Student: The target is the pilus assembly protein PilZ from Pseudomonas marincola: MDERRQQNRYNTELQLEVYDLHSEEYLGRVVDLSSEGFMLFCNTEIAVDSIIAGRLKCAQTIEGLSDITFGAECLWSRPGADGQHGWAGFHIIDLAEEHEATLQALLKLH

The starting minibinder is: RLRRRLARLQEYMAPRMEELGIPTSFLSRLFDRLFKRVDSGDFTADFARHALSQAASDDGFYFLFARIIRRFFQ

Folding the sequences together gives this model.
């Protein structure tokens, strides 16, 4: 008996992507999100302790939802089995006050 | 590790301050004080917040950077 088998989980259906703010380069897809940080499945090796300026975008068009710009420190980075992709965890250190509401809205959908 | 994290923070903040029209000399002077305190072994997050409060000439800039510093040392 598994009470969670039929639960709809927005975090598996919500496609959140991160782009470098300055170069607009695609960095990866968000695979976990909280008010303090996120985990990224990424195409690029990201150095631990590096700080990125990023843009968080929802690939789906959601009414009333805008992009979020932020700064985040990479806490850990791990290469994937295929050698082309990897995983990285980030701590958000810079988030505009007006974007905090948008992040909370994403967390409710997520 | 702290010195490296501070260097990365300075690099991040430089273009952000440029976007706001804040002289990069302000950032350099602030971080020189922070690095000196790290090198002497007496660094604390409270020192960083205090140094910012003494250097900031605009309350808006103070509150922005205070939030970043608080989260960075969290």
């Amino acid at each position: 008996m598994d009470e969670r088998r039929q639960q709809n989980r927005y975090n598996t259906e919500l496609q959140l992507e991160v782009y470098d703010l300055h170069s607009e380069e695609y960095l990866g897809r968000v695979v976990d999100l909280s008010s303090e940080g996120f985990m990224l499945f990424c195409n690029t090796e990201i150095a631990v302790d590096s700080i990125i300026a990023g843009r968080l975008k929802c690939a789906q068009t959601i009414e009333g939802l805008s992009d979020i710009t932020f700064g985040a420190e990479c806490l850990w980075s791990r290469p994937g089995a295929d050698g082309q992709h990897g995983w990285a965890g980030f701590h958000i250190i810079d988030l505009a006050e007006e974007h905090e509401a948008t992040l909370q809205a994403l967390l409710k959908l997520h | 590790r702290l010195r490296r994290r501070l260097a990365r923070l300075q690099e991040y903040m430089a273009p952000r301050m440029e976007e706001l029209g804040i002289p990069t000399s302000f950032l350099s002077r602030l971080f020189d004080r922070l690095f000196k305190r790290v090198d002497s072994g007496d660094f604390t997050a409270d020192f960083a917040r205090h140094a910012l409060s003494q250097a900031a000439s605009d309350d808006g800039f103070y509150f922005l950077f205070a939030r970043i510093i608080r989260r960075f040392f969290q």

Tutor: All the structures and binding outcomes we discuss are computed by a model rather than measured.

Student: The first trial makes the binder mutations R5K, Y12V and R71W. On the target, Arg5 touches Asp49 and pairs with Glu73. Tyr12 covers Ile51, Ile52, Ala53 and Gly71 and hydrogen-bonds to Asp94. Arg71 makes a backbone hydrogen bond to His91, rests on Ile93 and pairs with Glu100. How is the favourability of binding affected?

Tutor: It is predicted to fall sharply, with no reliable bound structure. Valine lacks tyrosine's broad ring and hydroxyl, and tryptophan lacks arginine's charge. Either loss could matter.

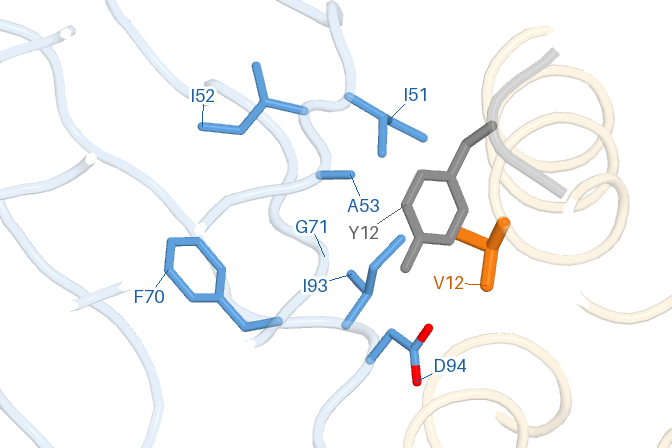
Y12V overlaid on the earlier pose near target Ile51, Ala53 and Asp94, with the old side chain gray, the new one orange and target residues blue. Here and below, any dashes link polar atoms that lie close in one sampled model; only those that persist from model to model count as bonds in the text.

Student: What's the verdict on R71F, F72Y and Q74N? Besides Arg71, these replace Phe72, which lies against target Ile51, and Gln74, which grazes target Glu36 and His91.

Tutor: Strongly unfavourable in the prediction, and the binder's placement becomes uncertain. Phenylalanine cannot form a salt bridge with target Glu100, and tyrosine brings a hydroxyl to a greasy contact, but their effects can't be separated.

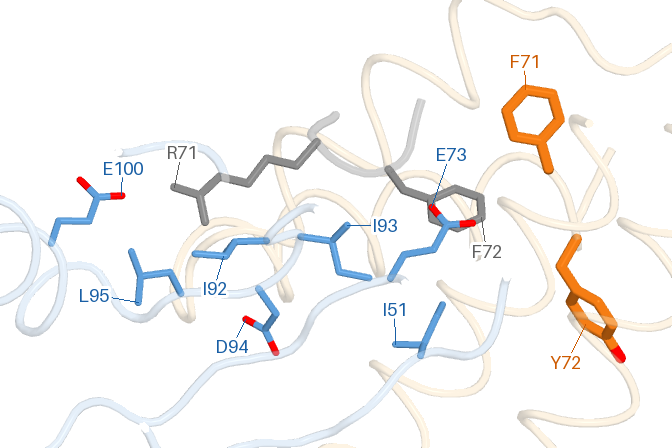
R71F and F72Y overlaid on the earlier pose near target Ile51, Ile93 and Glu100.

Student: Arg4 and Arg16 form salt bridges with target Asp49 and Asp94 respectively, while Arg67 brushes target Ile93. If I introduce R4E, R16L and R67M, does binding go down?

Tutor: Yes, predicted binding drops steeply, leaving no trustworthy pose. Stripping positive charge from a binder facing an acidic surface is a likely cause, and Glu4 might even repel target Asp49.

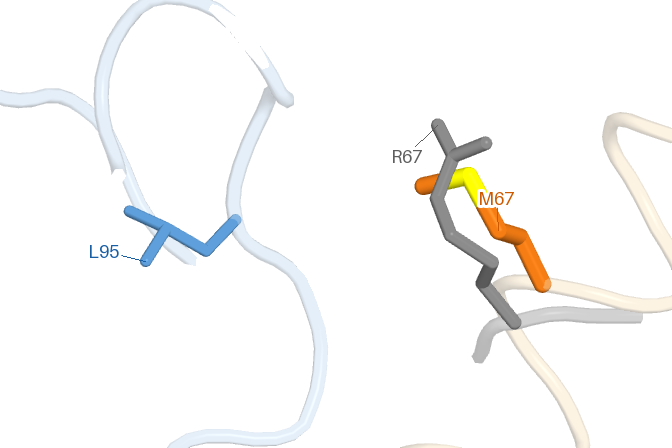
R67M overlaid on the earlier pose near target Leu95.

Student: How does binding respond to I68L with R71Q? Ile68 sits against target Asp94, and Arg71 still pairs with target Glu100.

Tutor: It is expected to weaken greatly, with no dependable complex. Glutamine can hydrogen-bond but has no charge, so I suspect the lost salt bridge, though leucine's different branching may also fit poorly.

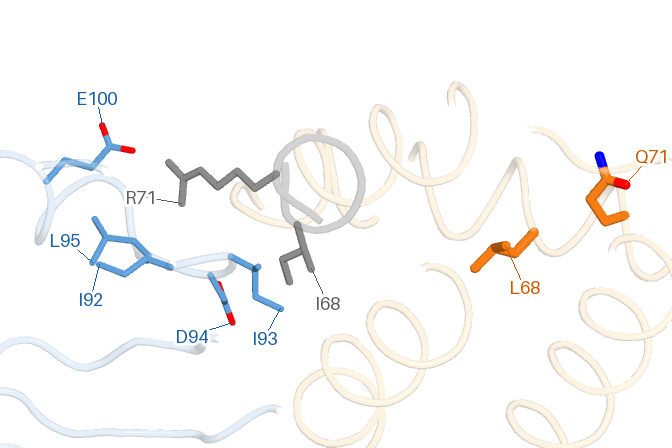
R71Q and I68L overlaid on the earlier pose near target Ile93, Asp94 and Glu100.

Student: What's the verdict on E19D? Glu19 only skims target His22.

Tutor: Neutral: predicted binding is about the same. The shorter Asp19 makes no lasting contact, but there was probably little to lose. The starting sequence remains the best design so far.

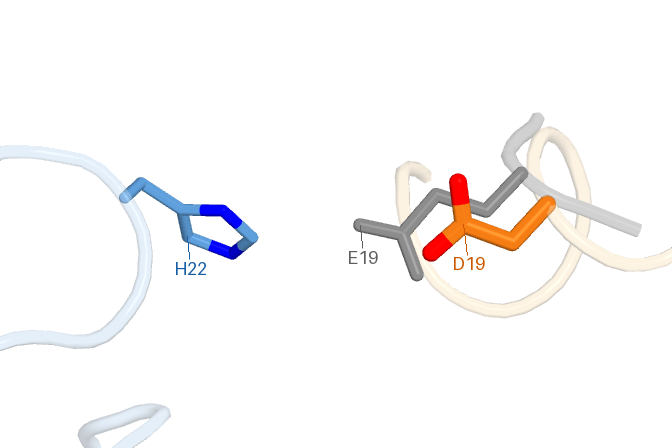
E19D near target His22.

Student: Pro15, in the first helix, also just reaches target His22. If I introduce P15Q, does binding go down?

Tutor: No, the model says it goes up, so we keep P15Q. Gln15 lies against target His22 and hydrogen-bonds to it. Binder Glu19 gains a hydrogen bond there too, while Tyr12 loses touch with target Ile52. Glutamine's reach and polar tip plausibly suit the histidine, and removing proline may steady the helix.

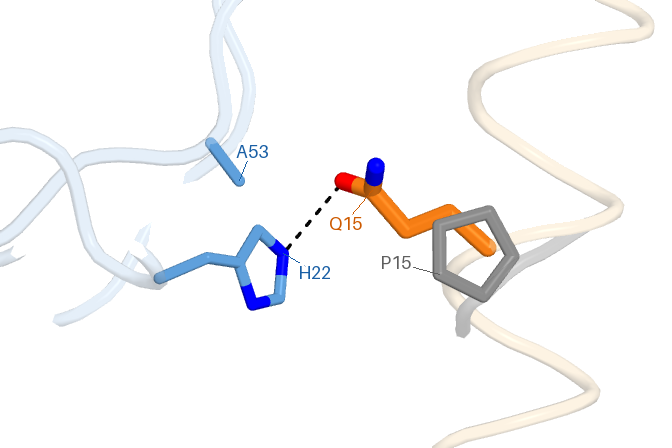
P15Q near target His22 and Ala53.

Student: In that design, Gln74 hydrogen-bonds to target Glu36, and Arg5 and Arg16 pair with target Glu73 and Asp94. What do R5M, R16T and Q74S do to binding?

Tutor: They are predicted to make it far less favourable, and no convincing pose emerges. Methionine and threonine cannot replace those salt bridges, and serine may be too short to reach target Glu36.

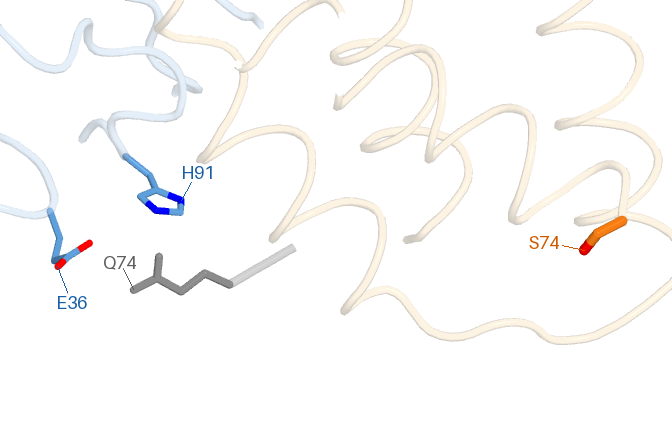
Q74S overlaid on the earlier pose near target Glu36 and His91.

Student: What's the verdict on Y12K, E19S and R67L? Tyr12 spans the target patch from Ile51 to Asp94, and Glu19 bonds to His22. Arg67 now hydrogen-bonds to target Leu95's backbone and pairs with Glu100.

Tutor: Unfavourable, with far weaker predicted binding and no settled placement. Lysine might pair with target Asp94, but would cover the nonpolar patch poorly, much as valine would. The other mutations also remove polar partners, so the cause stays open.

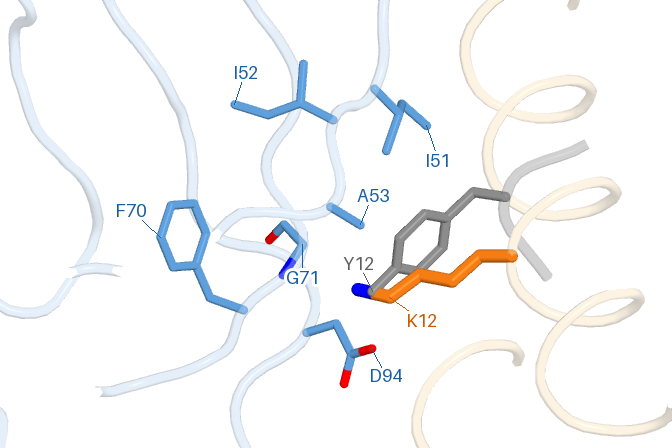
Y12K overlaid on the earlier pose near target Ile51, Ala53 and Asp94.

Student: Leu9 leans on target Ile51, and Ile68 on target Ile93 and Asp94. If I introduce L9A and I68E, does binding go down?

Tutor: Yes, by a large margin in the prediction, which gives no credible pose. Alanine probably leaves a gap at target Ile51, while glutamate would put negative charge beside Asp94.

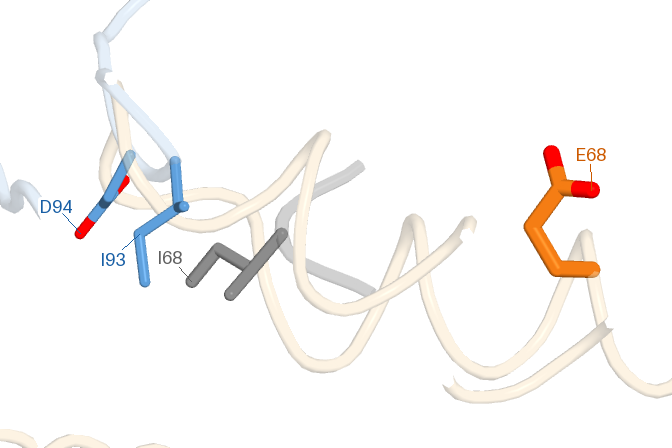
I68E overlaid on the earlier pose near target Ile93 and Asp94.

Student: How is binding affected by R8N with I69L? Arg8 rests on target Ile51, and Ile69 has no regular contact with the target.

Tutor: It is predicted to rise, and both mutations join P15Q in the best design so far. Asn8 keeps the contact with target Ile51 and adds a hydrogen bond to Asp49's backbone, while Leu69 stays off the interface. The short amide seems well placed for that bond, though Leu69 could contribute through the fold.

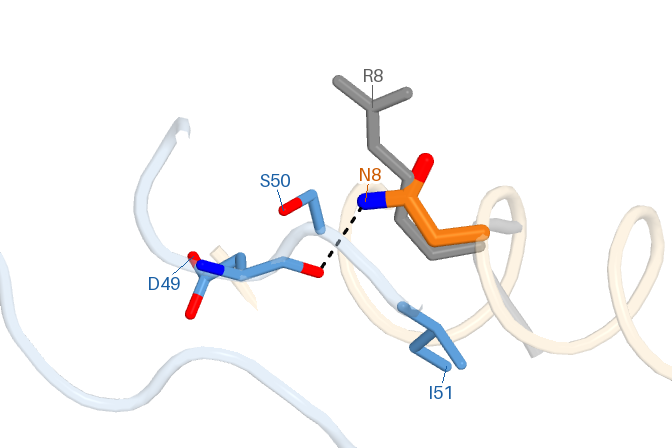
R8N near target Asp49, Ser50 and Ile51.

Student: What's the verdict on R5L and N8W? Arg5 touches target Asp49 and pairs with Glu73, and Asn8 has the contacts you just described.

Tutor: Binding is computed to be much weaker, with the pose unresolved. Leucine gives up the salt bridge, and bulky tryptophan is unlikely to reproduce asparagine's hydrogen bond. This polar edge may not suit greasy replacements.

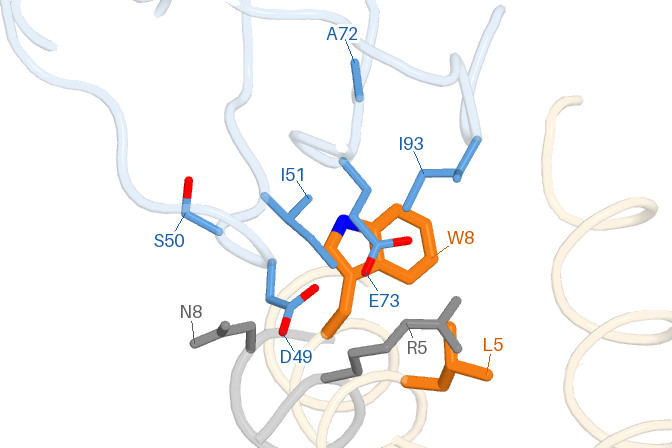
R5L and N8W overlaid on the earlier pose near target Asp49, Ile51 and Glu73.

Student: Asp59, in the fourth helix, makes no sustained target contact. If I introduce D59G, does binding go down?

Tutor: No, it holds roughly steady in the model. Gly59 doesn't engage the target either, which probably explains the tolerance. We don't carry it forward.

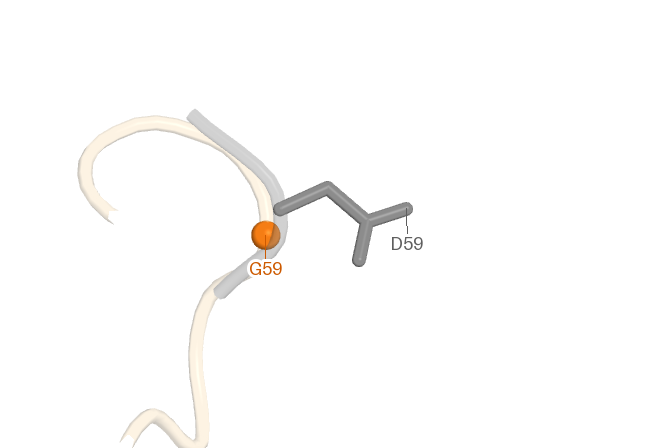
D59G, with no target residue close enough to draw.

Student: How do R1H and R71F affect binding? Arg1 forms a salt bridge with target Asp49, and Arg71 contacts target His91, Ile93 and Glu100.

Tutor: Predicted binding falls a long way. His1 only grazes target Asp49. Phe71 retains the backbone hydrogen bond to His91 and the packing on Ile93, but the Glu100 salt bridge is gone. With packing preserved, the lost charges look responsible, although we can't divide the cost between them.

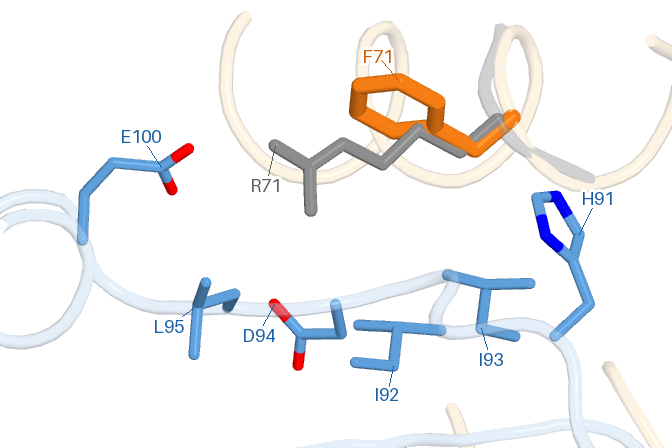
R71F near target His91, Ile93 and Glu100.

Student: What's the verdict on Q15Y, L64K and R71V? Gln15 bonds to target His22, Leu64 lightly touches target Asp94, and Arg71 is as before.

Tutor: Unfavourable, with weaker predicted binding. Tyr15 lies against target Leu21, His22 and Ala53 without the hydrogen bond, and binder Glu19 loses His22 too. Lys64 makes no stable contact. Val71 touches target His91 and Ile93 but loses the backbone bond and salt bridge. Binder Arg67 trades its bond to target Leu95 for a salt bridge with Glu100, and Phe72 gains contact with target Glu73. Those gains apparently don't repay the lost polar bonds.

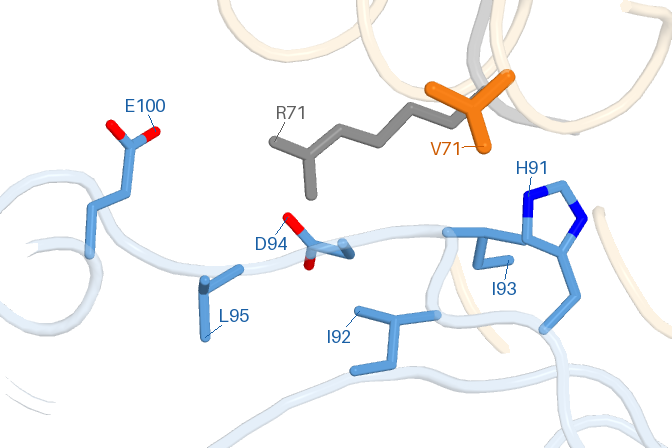
R71V near target His91, Ile93 and Glu100.

Student: Leu34 and Ala45 sit in the second and third helices and Ser57 in a loop, none consistently touching the target. If I introduce L34I, A45P and S57I, does binding go down?

Tutor: No, it is predicted to improve, so all three are kept. The new residues also stay off the interface, so contacts don't explain the gain. An effect on the binder's fold is only a guess.

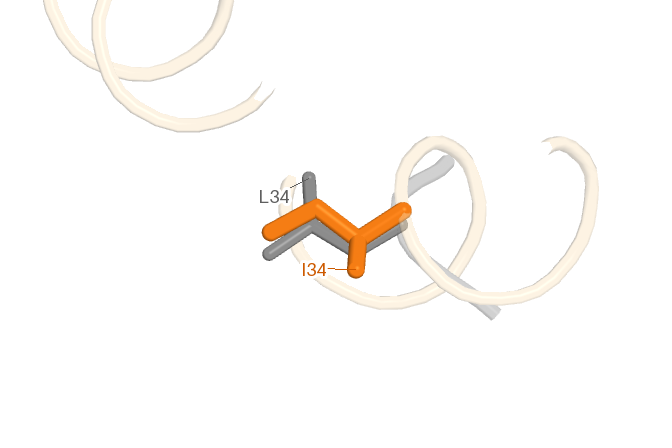
L34I, with no target residue close enough to draw.

Student: How is binding affected by S28D and L30A? Both positions are in the second helix, without steady target contacts.

Tutor: It goes down in the prediction, so neither is kept. Neither new residue engages the target, and binder Gln74 even gains a hydrogen bond to target His91. The interface offers no explanation, though shrinking Leu30 might loosen the binder's own packing.

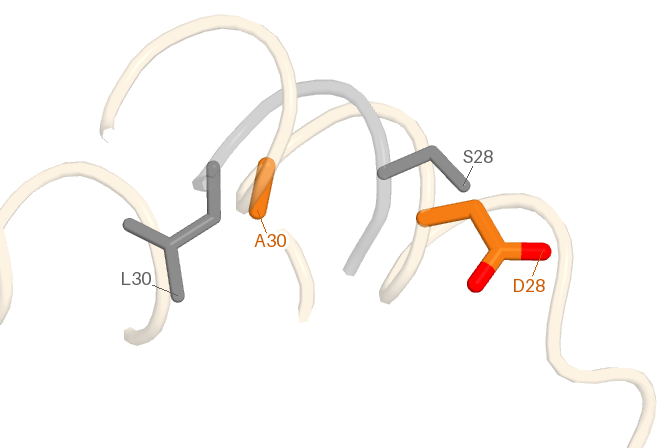
S28D and L30A, with no target residue close enough to draw.

Student: Which design is best overall?

Tutor: The one carrying R8N, P15Q, L34I, A45P, S57I and I69L. It has a confidently modelled interface and is predicted to bind far better than the start: RLRRRLANLQEYMAQRMEELGIPTSFLSRLFDRIFKRVDSGDFTPDFARHALSQAAIDDGFYFLFARILRRFFQ

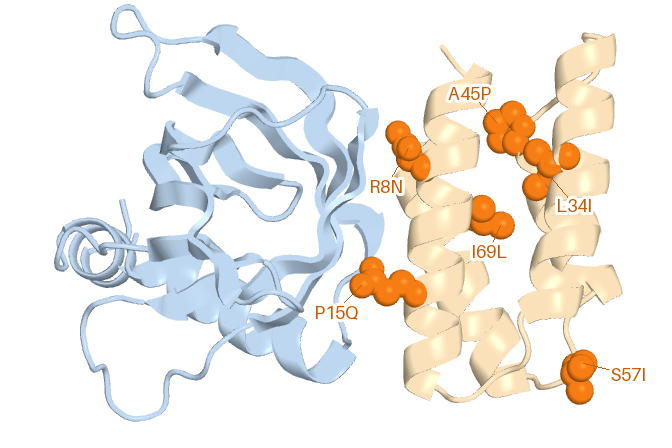
The final complex, with the target pale blue, the binder pale orange and side chains that differ from the start as orange spheres.

Student: So what does this target want from a binder?

Tutor: The predictions favor a nonpolar centre ringed by positive charges, presented by the binder's first and fourth helices. Leu9, Tyr12 and Phe72 cover target Ile51, with Tyr12 also hydrogen-bonding to Asp94 and Ile68 resting against that aspartate. Around them, Arg1 and Arg4 meet target Asp49, Arg5 meets Glu73, Arg16 meets Asp94 and Arg71 meets Glu100.

At binder positions 8 and 15, they favor neutral amides: asparagine for target Asp49's backbone, and glutamine, alongside Glu19, for target His22.

They argue against removing the salt-bridging arginines, shrinking the central side chains, placing acids near the target's aspartates or swapping those amides for aromatic rings. Most of that evidence comes from combined mutations, so it supports the overall pattern more firmly than any single position.